# Exploring a minibinder against a DUF1488 family protein

The target is a DUF1488 family protein from Bradyrhizobium sp.

Target sequence: MLTAGQFQDYDFNRMVVRFTMKNDEASVACAISTDAMDALEGSSRTPPDQREQQFLRLLDRIETRAAQKFSAVELEGNPPGVILRAIDFRTPL

Starting binder: QQQQRRSFADLQDVRPYLRGASRQERAQLSALDQLLRRGSITERQLRRMLAKIRHYRRLRERAARQQ

Here is the predicted structure of the unmutated complex.
């Protein structure tokens, strides 16, 4: 089970916040899009220097959803890990 | 400085998961192999995730036969 999400950096060019999560003692690479974070807060155009604080405010939701995708083997990226996008937080129709 | 890490090729019980795998399932299996090689998951965790992939594959196959 993935736990303990830790902010890594904000990748402005790719519009994602990178973070790590722990799988026992090992780290797993993760990311969440800035669009997803803005949608979760109902905000728009959050300044780049506020992205870490935004991530920390949303941390519970981010951790929960990342753990769900990891356990469902919804893996992508290089290295493989979990990437969260706005659709990951929408109620299915 | 050589680290021995397990891979799909080292596990005898992987063959059923590769046979008949869809493109999405092959991508999942490749990701799991990379995570195992990097030490990001254990062999026990790999087996649980493989079982989940097999479970959903079996459900899809059963539904297809009942159409």
């Amino acid at each position: 089970m993935l736990t303990a999400g830790q902010f890594q950096d904000y990748d402005f060019n790719r519009m994602v916040v990178r973070f790590t999560m722990k799988n026992d003692e090992a780290s797993v690479a993760c990311a969440i899009s800035t669009d997803a974070m803005d949608a979760l807060e109902g905000s728009s155009r959050t300044p780049p220097d506020q992205r870490e604080q935004q991530f920390l405010r949303l941390l519970d939701r981010i951790e929960t959803r990342a753990a769900q995708k990891f356990s469902a083997v919804e893996l992508e990226g290089n290295p493989p890990g979990v990437i969260l996008r706005a659709i990951d937080f929408r109620t299915p129709l | 400085q050589q680290q021995q890490r397990r891979s799909f090729a080292d596990l005898q019980d992987v063959r059923p998961y590769l046979r008949g795998a869809s493109r999405q399932e092959r991508a999942q299996l490749s990701a799991l192999d990379q995570l195992l090689r990097r030490g990001s998951i254990t062999e026990r965790q790999l087996r649980r995730m493989l079982a989940k992939i097999r479970h959903y594959r079996r459900l899809r196959e059963r539904a297809a036969r009942q159409q």

All structures and binding effects here are computed predictions, not measurements.

## Mutant 1

Is a binder with A to S at position 31, M to Y at 49 and K to Q at 52 predicted to improve on the starting design? No, it is a large step backward.

Originally, binder A31 rests against target L75 and P80, M49 against target F70 and V73, and K52 hydrogen-bonds to the target's S71 backbone. The mutant has no reliable placement, and no single replacement can be blamed.

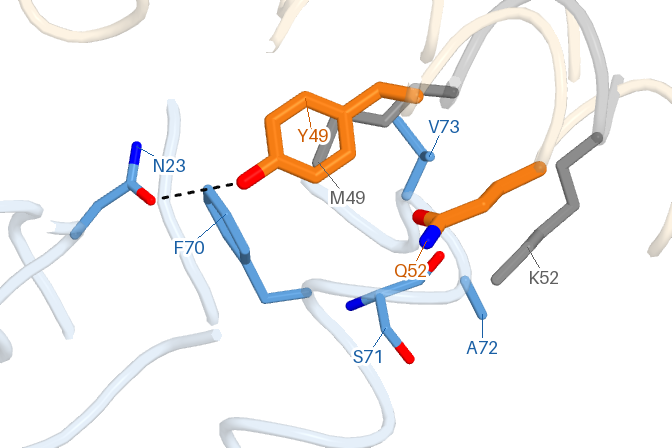
M to Y at 49 and K to Q at 52, old side chains gray and new orange, with target F70, S71 and V73 in blue. Only one of the repeated predictions is pictured each time, with dashes for its possible hydrogen bonds; some don't hold up in repeat predictions, and the text doesn't count them.

## Mutant 2

Should I to W at position 41 bind worse than the incumbent, the best design so far? Yes, it is predicted to be far worse.

The binder's loop residue I41 only grazes target N23 and F70. With tryptophan, no dependable pose emerges, perhaps because its bulky rings lack room.

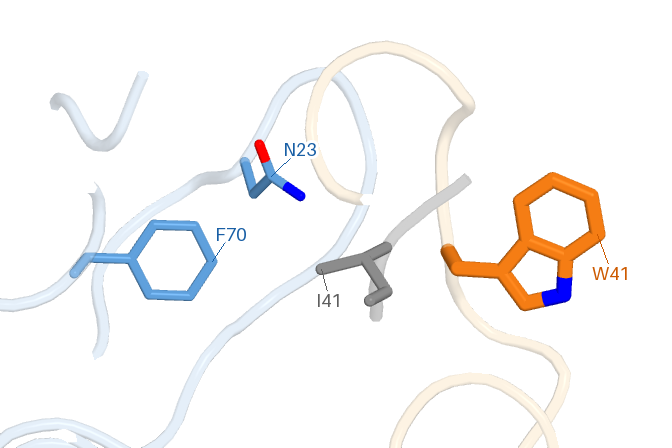
I to W at 41, overlaid on the incumbent's pose, near target N23 and F70.

## Mutant 3

Do R to F at position 38, Q to L at 45 and M to R at 49 raise binding? They don't; predicted binding falls sharply.

Binder R38 lies against target P79, and Q45 hydrogen-bonds to target N23 and D24. Leucine's side chain cannot form those bonds, and R49 would bring charge to a nonpolar patch, though the mutant's placement is uncertain.

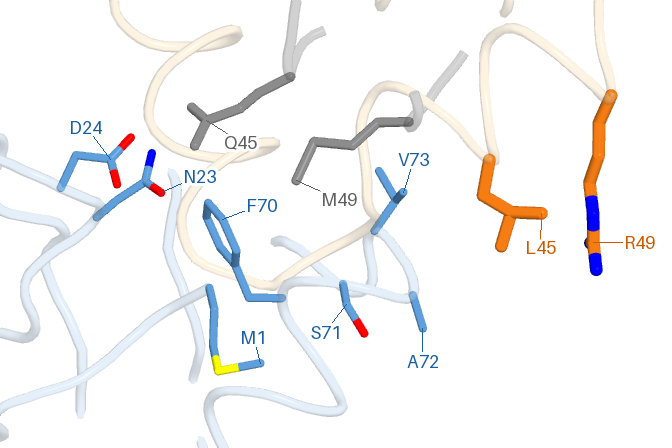
M to R at 49 and Q to L at 45, overlaid near target N23, D24 and F70.

## Mutant 4

Do A to V at position 31, L to E at 35 and Q to E at 45 damage the interface? Yes, modelled binding suffers badly.

Binder A31 and L35 both meet target P80. No convincing pose remains; plausibly, glutamate suits neither that nonpolar ring nor the acidic target D24 beside binder position 45.

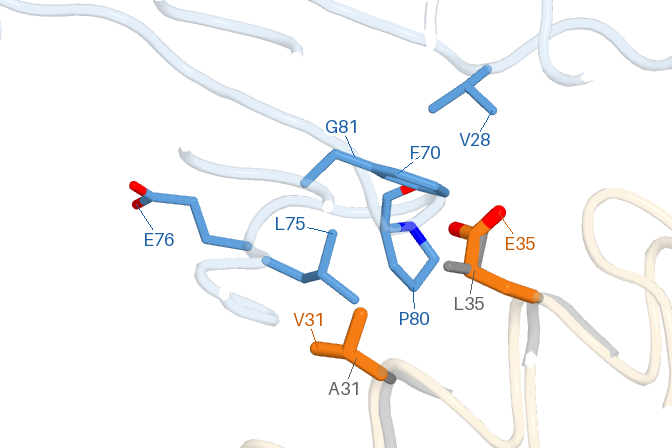
A to V at 31 and L to E at 35, overlaid near target L75 and P80.

## Mutant 5

Does Y to Q at position 56 make a stronger or weaker binder? Much stronger, by prediction, and this mutant becomes the incumbent.

In the binder's third helix, Y56 makes no lasting contact, whereas Q56 hydrogen-bonds to the target's A72 backbone, which a flexible amide may reach more easily. Binder K52 loses its bond to target S71, but both K52 and I53 now settle against target V73.

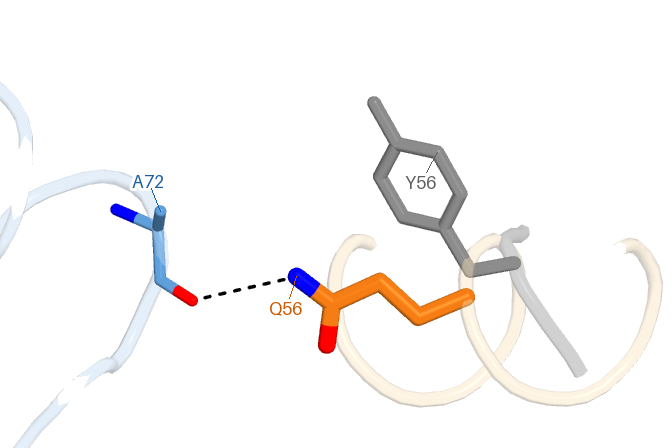
Y to Q at 56, beside target A72.

## Mutant 6

Are R to G at position 5, T to S at 42 and K to V at 52 likely to gain or lose affinity? A large loss is predicted.

Binder K52 leans on target A72 and V73, while loop residues R5 and T42 have no steady target partner. The mutant cannot be placed reliably, and the contacts don't explain why.

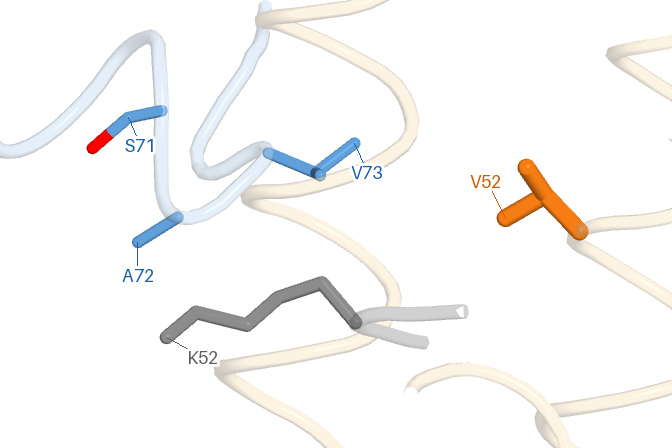
K to V at 52, overlaid near target A72 and V73.

## Mutant 7

Is M to Y at position 49 alone predicted to improve on the incumbent? No, it is a major setback.

Binder Y49 keeps methionine's contacts with target F70 and V73 and adds S71. Binder L35 gains target F70, while K52 loses target V73. Flexible methionine may fit this patch better than a rigid ring.

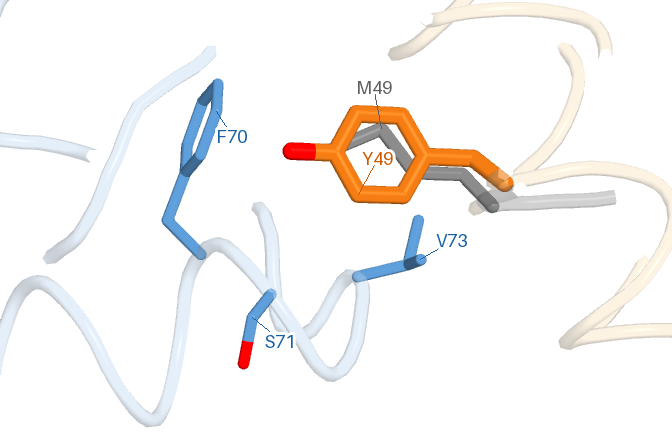
M to Y at 49, with target F70, S71 and V73.

## Mutant 8

Should L to P at position 18, K to R at 52 and H to R at 55 weaken binding? Yes, computed binding is worse.

Binder R52 touches target S71 and A72 instead of A72 and V73. Positions 18 and 55 have no steady target contact before or after, but proline could disrupt the binder's first helix.

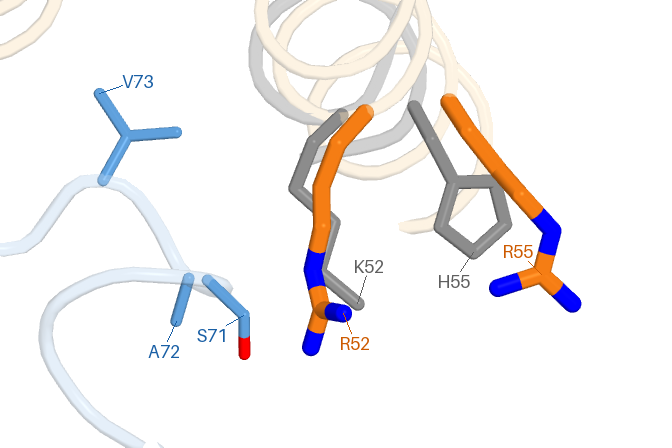
K to R at 52 and H to R at 55, with target S71, A72 and V73.

## Mutant 9

Does K to R at position 52 alone raise binding? It doesn't; predicted binding is flat, and the incumbent stays.

Arginine, also long and positive, keeps lysine's contacts with target A72 and V73. This suggests that mutant 8's loss involves its other replacements.

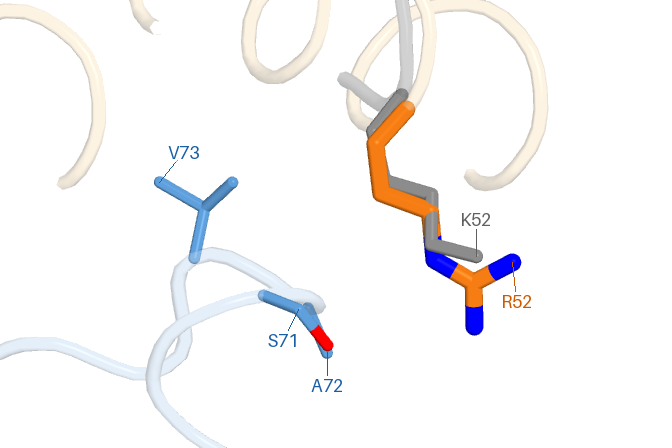
K to R at 52, with target A72 and V73.

## Mutant 10

Do L to M at position 35, G to L at 39 and S to T at 40 damage the interface? Yes, binding is expected to suffer greatly.

Binder L35 meets target P80, G39 brushes target A26, and S40 hydrogen-bonds to target N23 and S27. The mutant finds no trustworthy pose; the loop may need glycine's small size or flexibility.

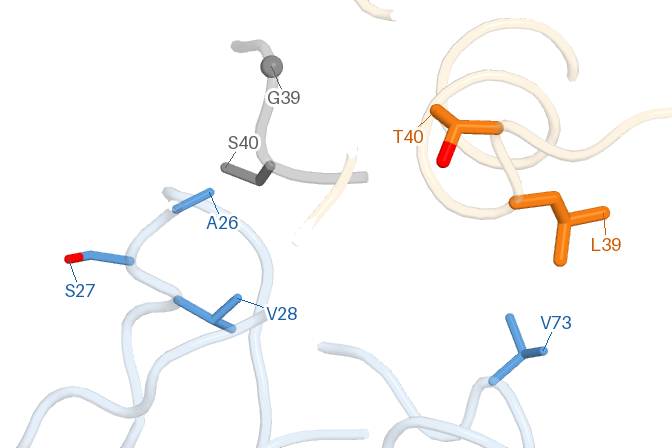
S to T at 40 and G to L at 39, overlaid near target A26 and S27.

## Mutant 11

Do L to F at position 35, S to H at 40 and K to I at 52 make a stronger or weaker binder? Far weaker, as modelled.

Binder F35 reaches target F70 and L75 besides P80, and I52 keeps lysine's partners. H40 trades the bond to target S27 for contact with A26, and binder R38 loses target P79. The added rings may crowd the fit.

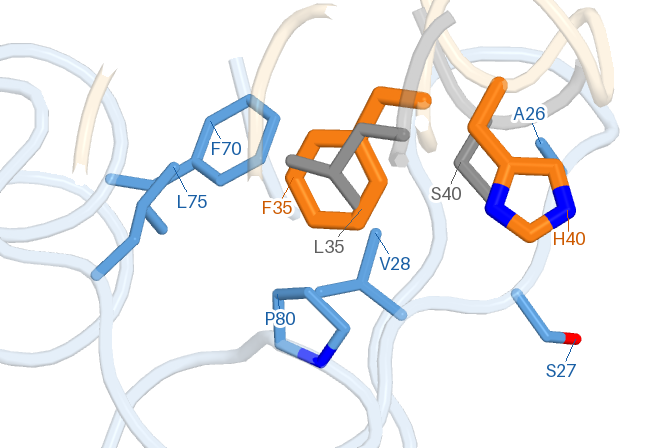
L to F at 35 and S to H at 40, with target A26, F70 and P80.

## Mutant 12

Are L to W at position 32, I to H at 41 and Q to N at 45 likely to gain or lose affinity? Predicted affinity drops steeply.

Binder L32 nestles against target V73 and L75, I41 skims target N23 and F70, and Q45 bonds to target N23. Tryptophan may be too large, or asparagine too short, but the new pose is unresolved.

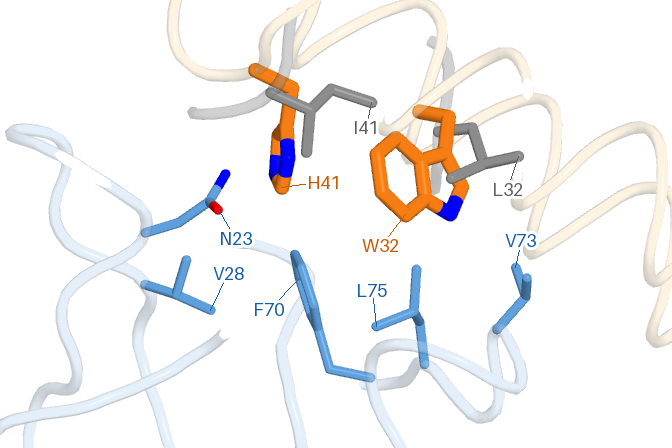
L to W at 32 and I to H at 41, overlaid near target F70, V73 and L75.

## Mutant 13

Are Q to R at position 24, T to S at 42 and K to V at 52 predicted to improve on the incumbent? Yes, and all three carry forward.

Unlike Q24, binder R24 just reaches target E74, possibly adding charge attraction. V52 keeps the contacts with target A72 and V73, and position 42 still has no steady partner. Mutant 6 shares the last two replacements, so the contrast points to position 5, position 24 or both.

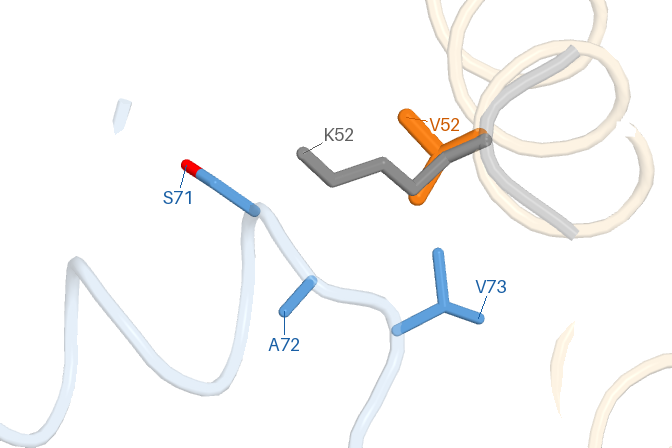
K to V at 52, with target S71, A72 and V73.

## Mutant 14

Should R to Q at position 37, S to A at 40 and I to V at 53 weaken binding? No, predicted binding is about the same, and the incumbent stays.

Binder position 37 remains unengaged, and V53 still meets target V73. A40 keeps the bond to target N23, which uses the binder's backbone and so needs no serine hydroxyl.

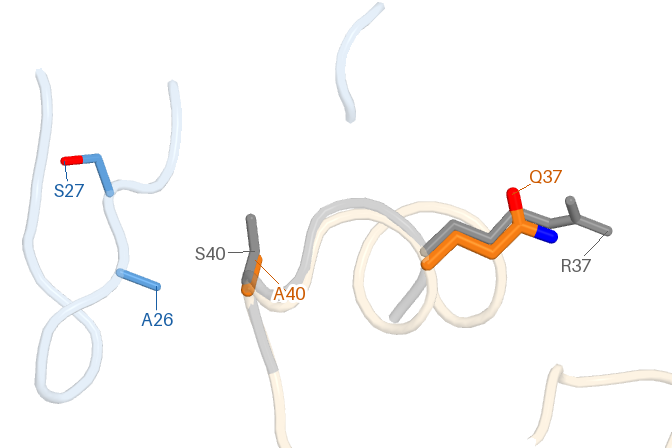
S to A at 40 and R to Q at 37, with target A26 and S27.

## Mutant 15

Do L to A at position 35, R to Y at 38 and V to A at 52 damage the interface? Yes, computed binding suffers severely.

Binder Y38 retains target P79, but the alanines seem too short. A35 hardly reaches target P80, and A52 gives up target A72 and V73, merely grazing S71.

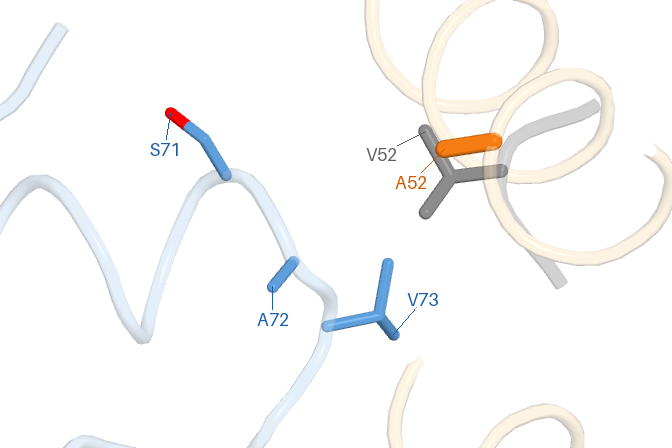
V to A at 52, with target S71, A72 and V73.

## Mutant 16

Do R to M at position 24, L to Q at 32 and G to L at 39 make a stronger or weaker binder? Much weaker, by prediction.

The binder loses a positive charge near target E74, turns polar against target V73 and gains bulk near target A26. Without a credible pose, any of these could be responsible.

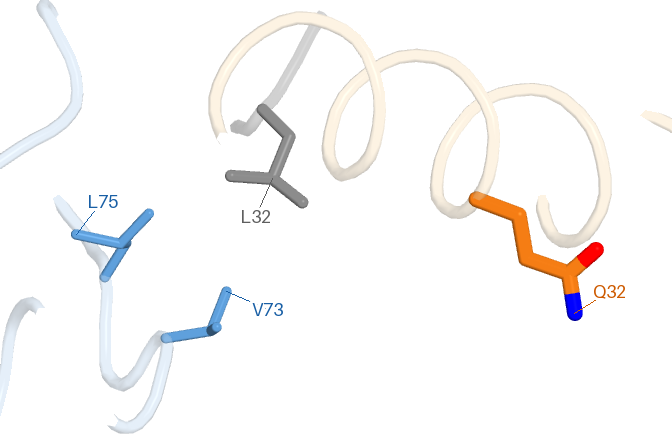
L to Q at 32, overlaid near target V73 and L75.

## Mutant 17

Are L to G at position 32, V to A at 52 and Q to E at 56 likely to gain or lose affinity? A heavy loss is expected.

Binder G32 and A52 both lose target V73, and E56 loses the bond to the target's A72 backbone. Charged glutamate lacks glutamine's side-chain hydrogen-bond donor, which may explain that break.

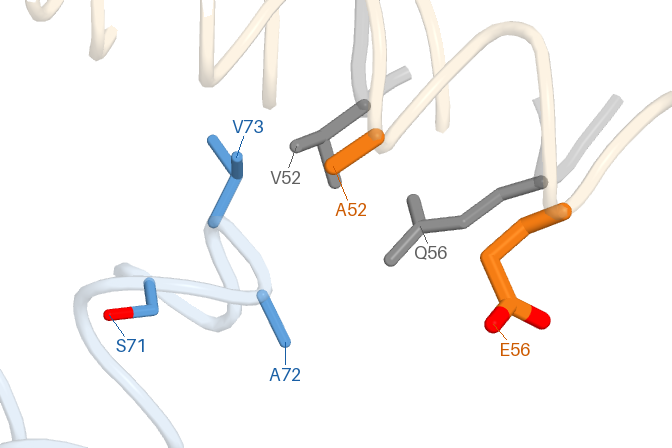
V to A at 52 and Q to E at 56, with target A72 and V73.

## Mutant 18

Are Q to I at position 28, G to M at 39 and Q to N at 45 predicted to improve on the incumbent? No, they fall far behind.

Isoleucine cannot reproduce binder Q28's hydrogen bond to the target's V73 backbone. M39 may crowd target A26, and N45 may fall short of target N23, though the mutant's placement is uncertain.

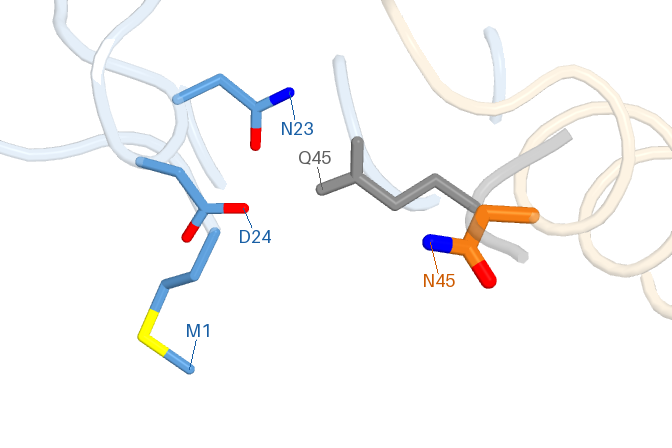
Q to N at 45, overlaid near target M1, N23 and D24.

## What this target wants

Mutant 13 is the overall best, with a confidently modelled interface and far better predicted binding than the start. It carries Q to R at position 24, T to S at 42, K to V at 52 and Y to Q at 56.

Final binder: QQQQRRSFADLQDVRPYLRGASRRERAQLSALDQLLRRGSISERQLRRMLAVIRHQRRLRERAARQQ

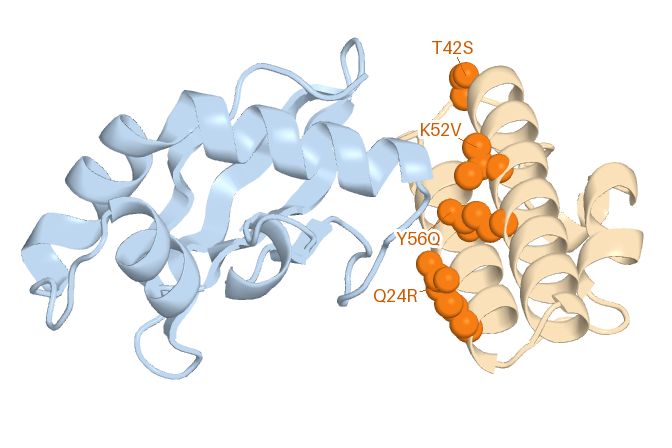
The final complex, target pale blue and binder pale orange, with side chains changed from the start as orange spheres.

The predictions favor medium-sized nonpolar side chains at binder positions 32, 49 and 53 around target V73, joined by valine or a longer chain at 52. Binder A31, Q34, L35 and R38 cover the target's L75, P79 and P80.

They also favor glutamines at binder positions 28, 45 and 56, bonding respectively to the target's V73 backbone, N23 and A72 backbone. Only Q56 has its benefit isolated. Binder R24 near target E74 may help, while positions 37, 40 and 53 tolerate modest changes.

The clearest things to avoid are tryptophan at binder position 41 and tyrosine at 49. On the less direct evidence of combined replacements, the predictions also disfavor enlarging binder G39, shrinking the side chains at 32, 35 or 52 to alanine or glycine, and placing glutamate at 35, 45 or 56.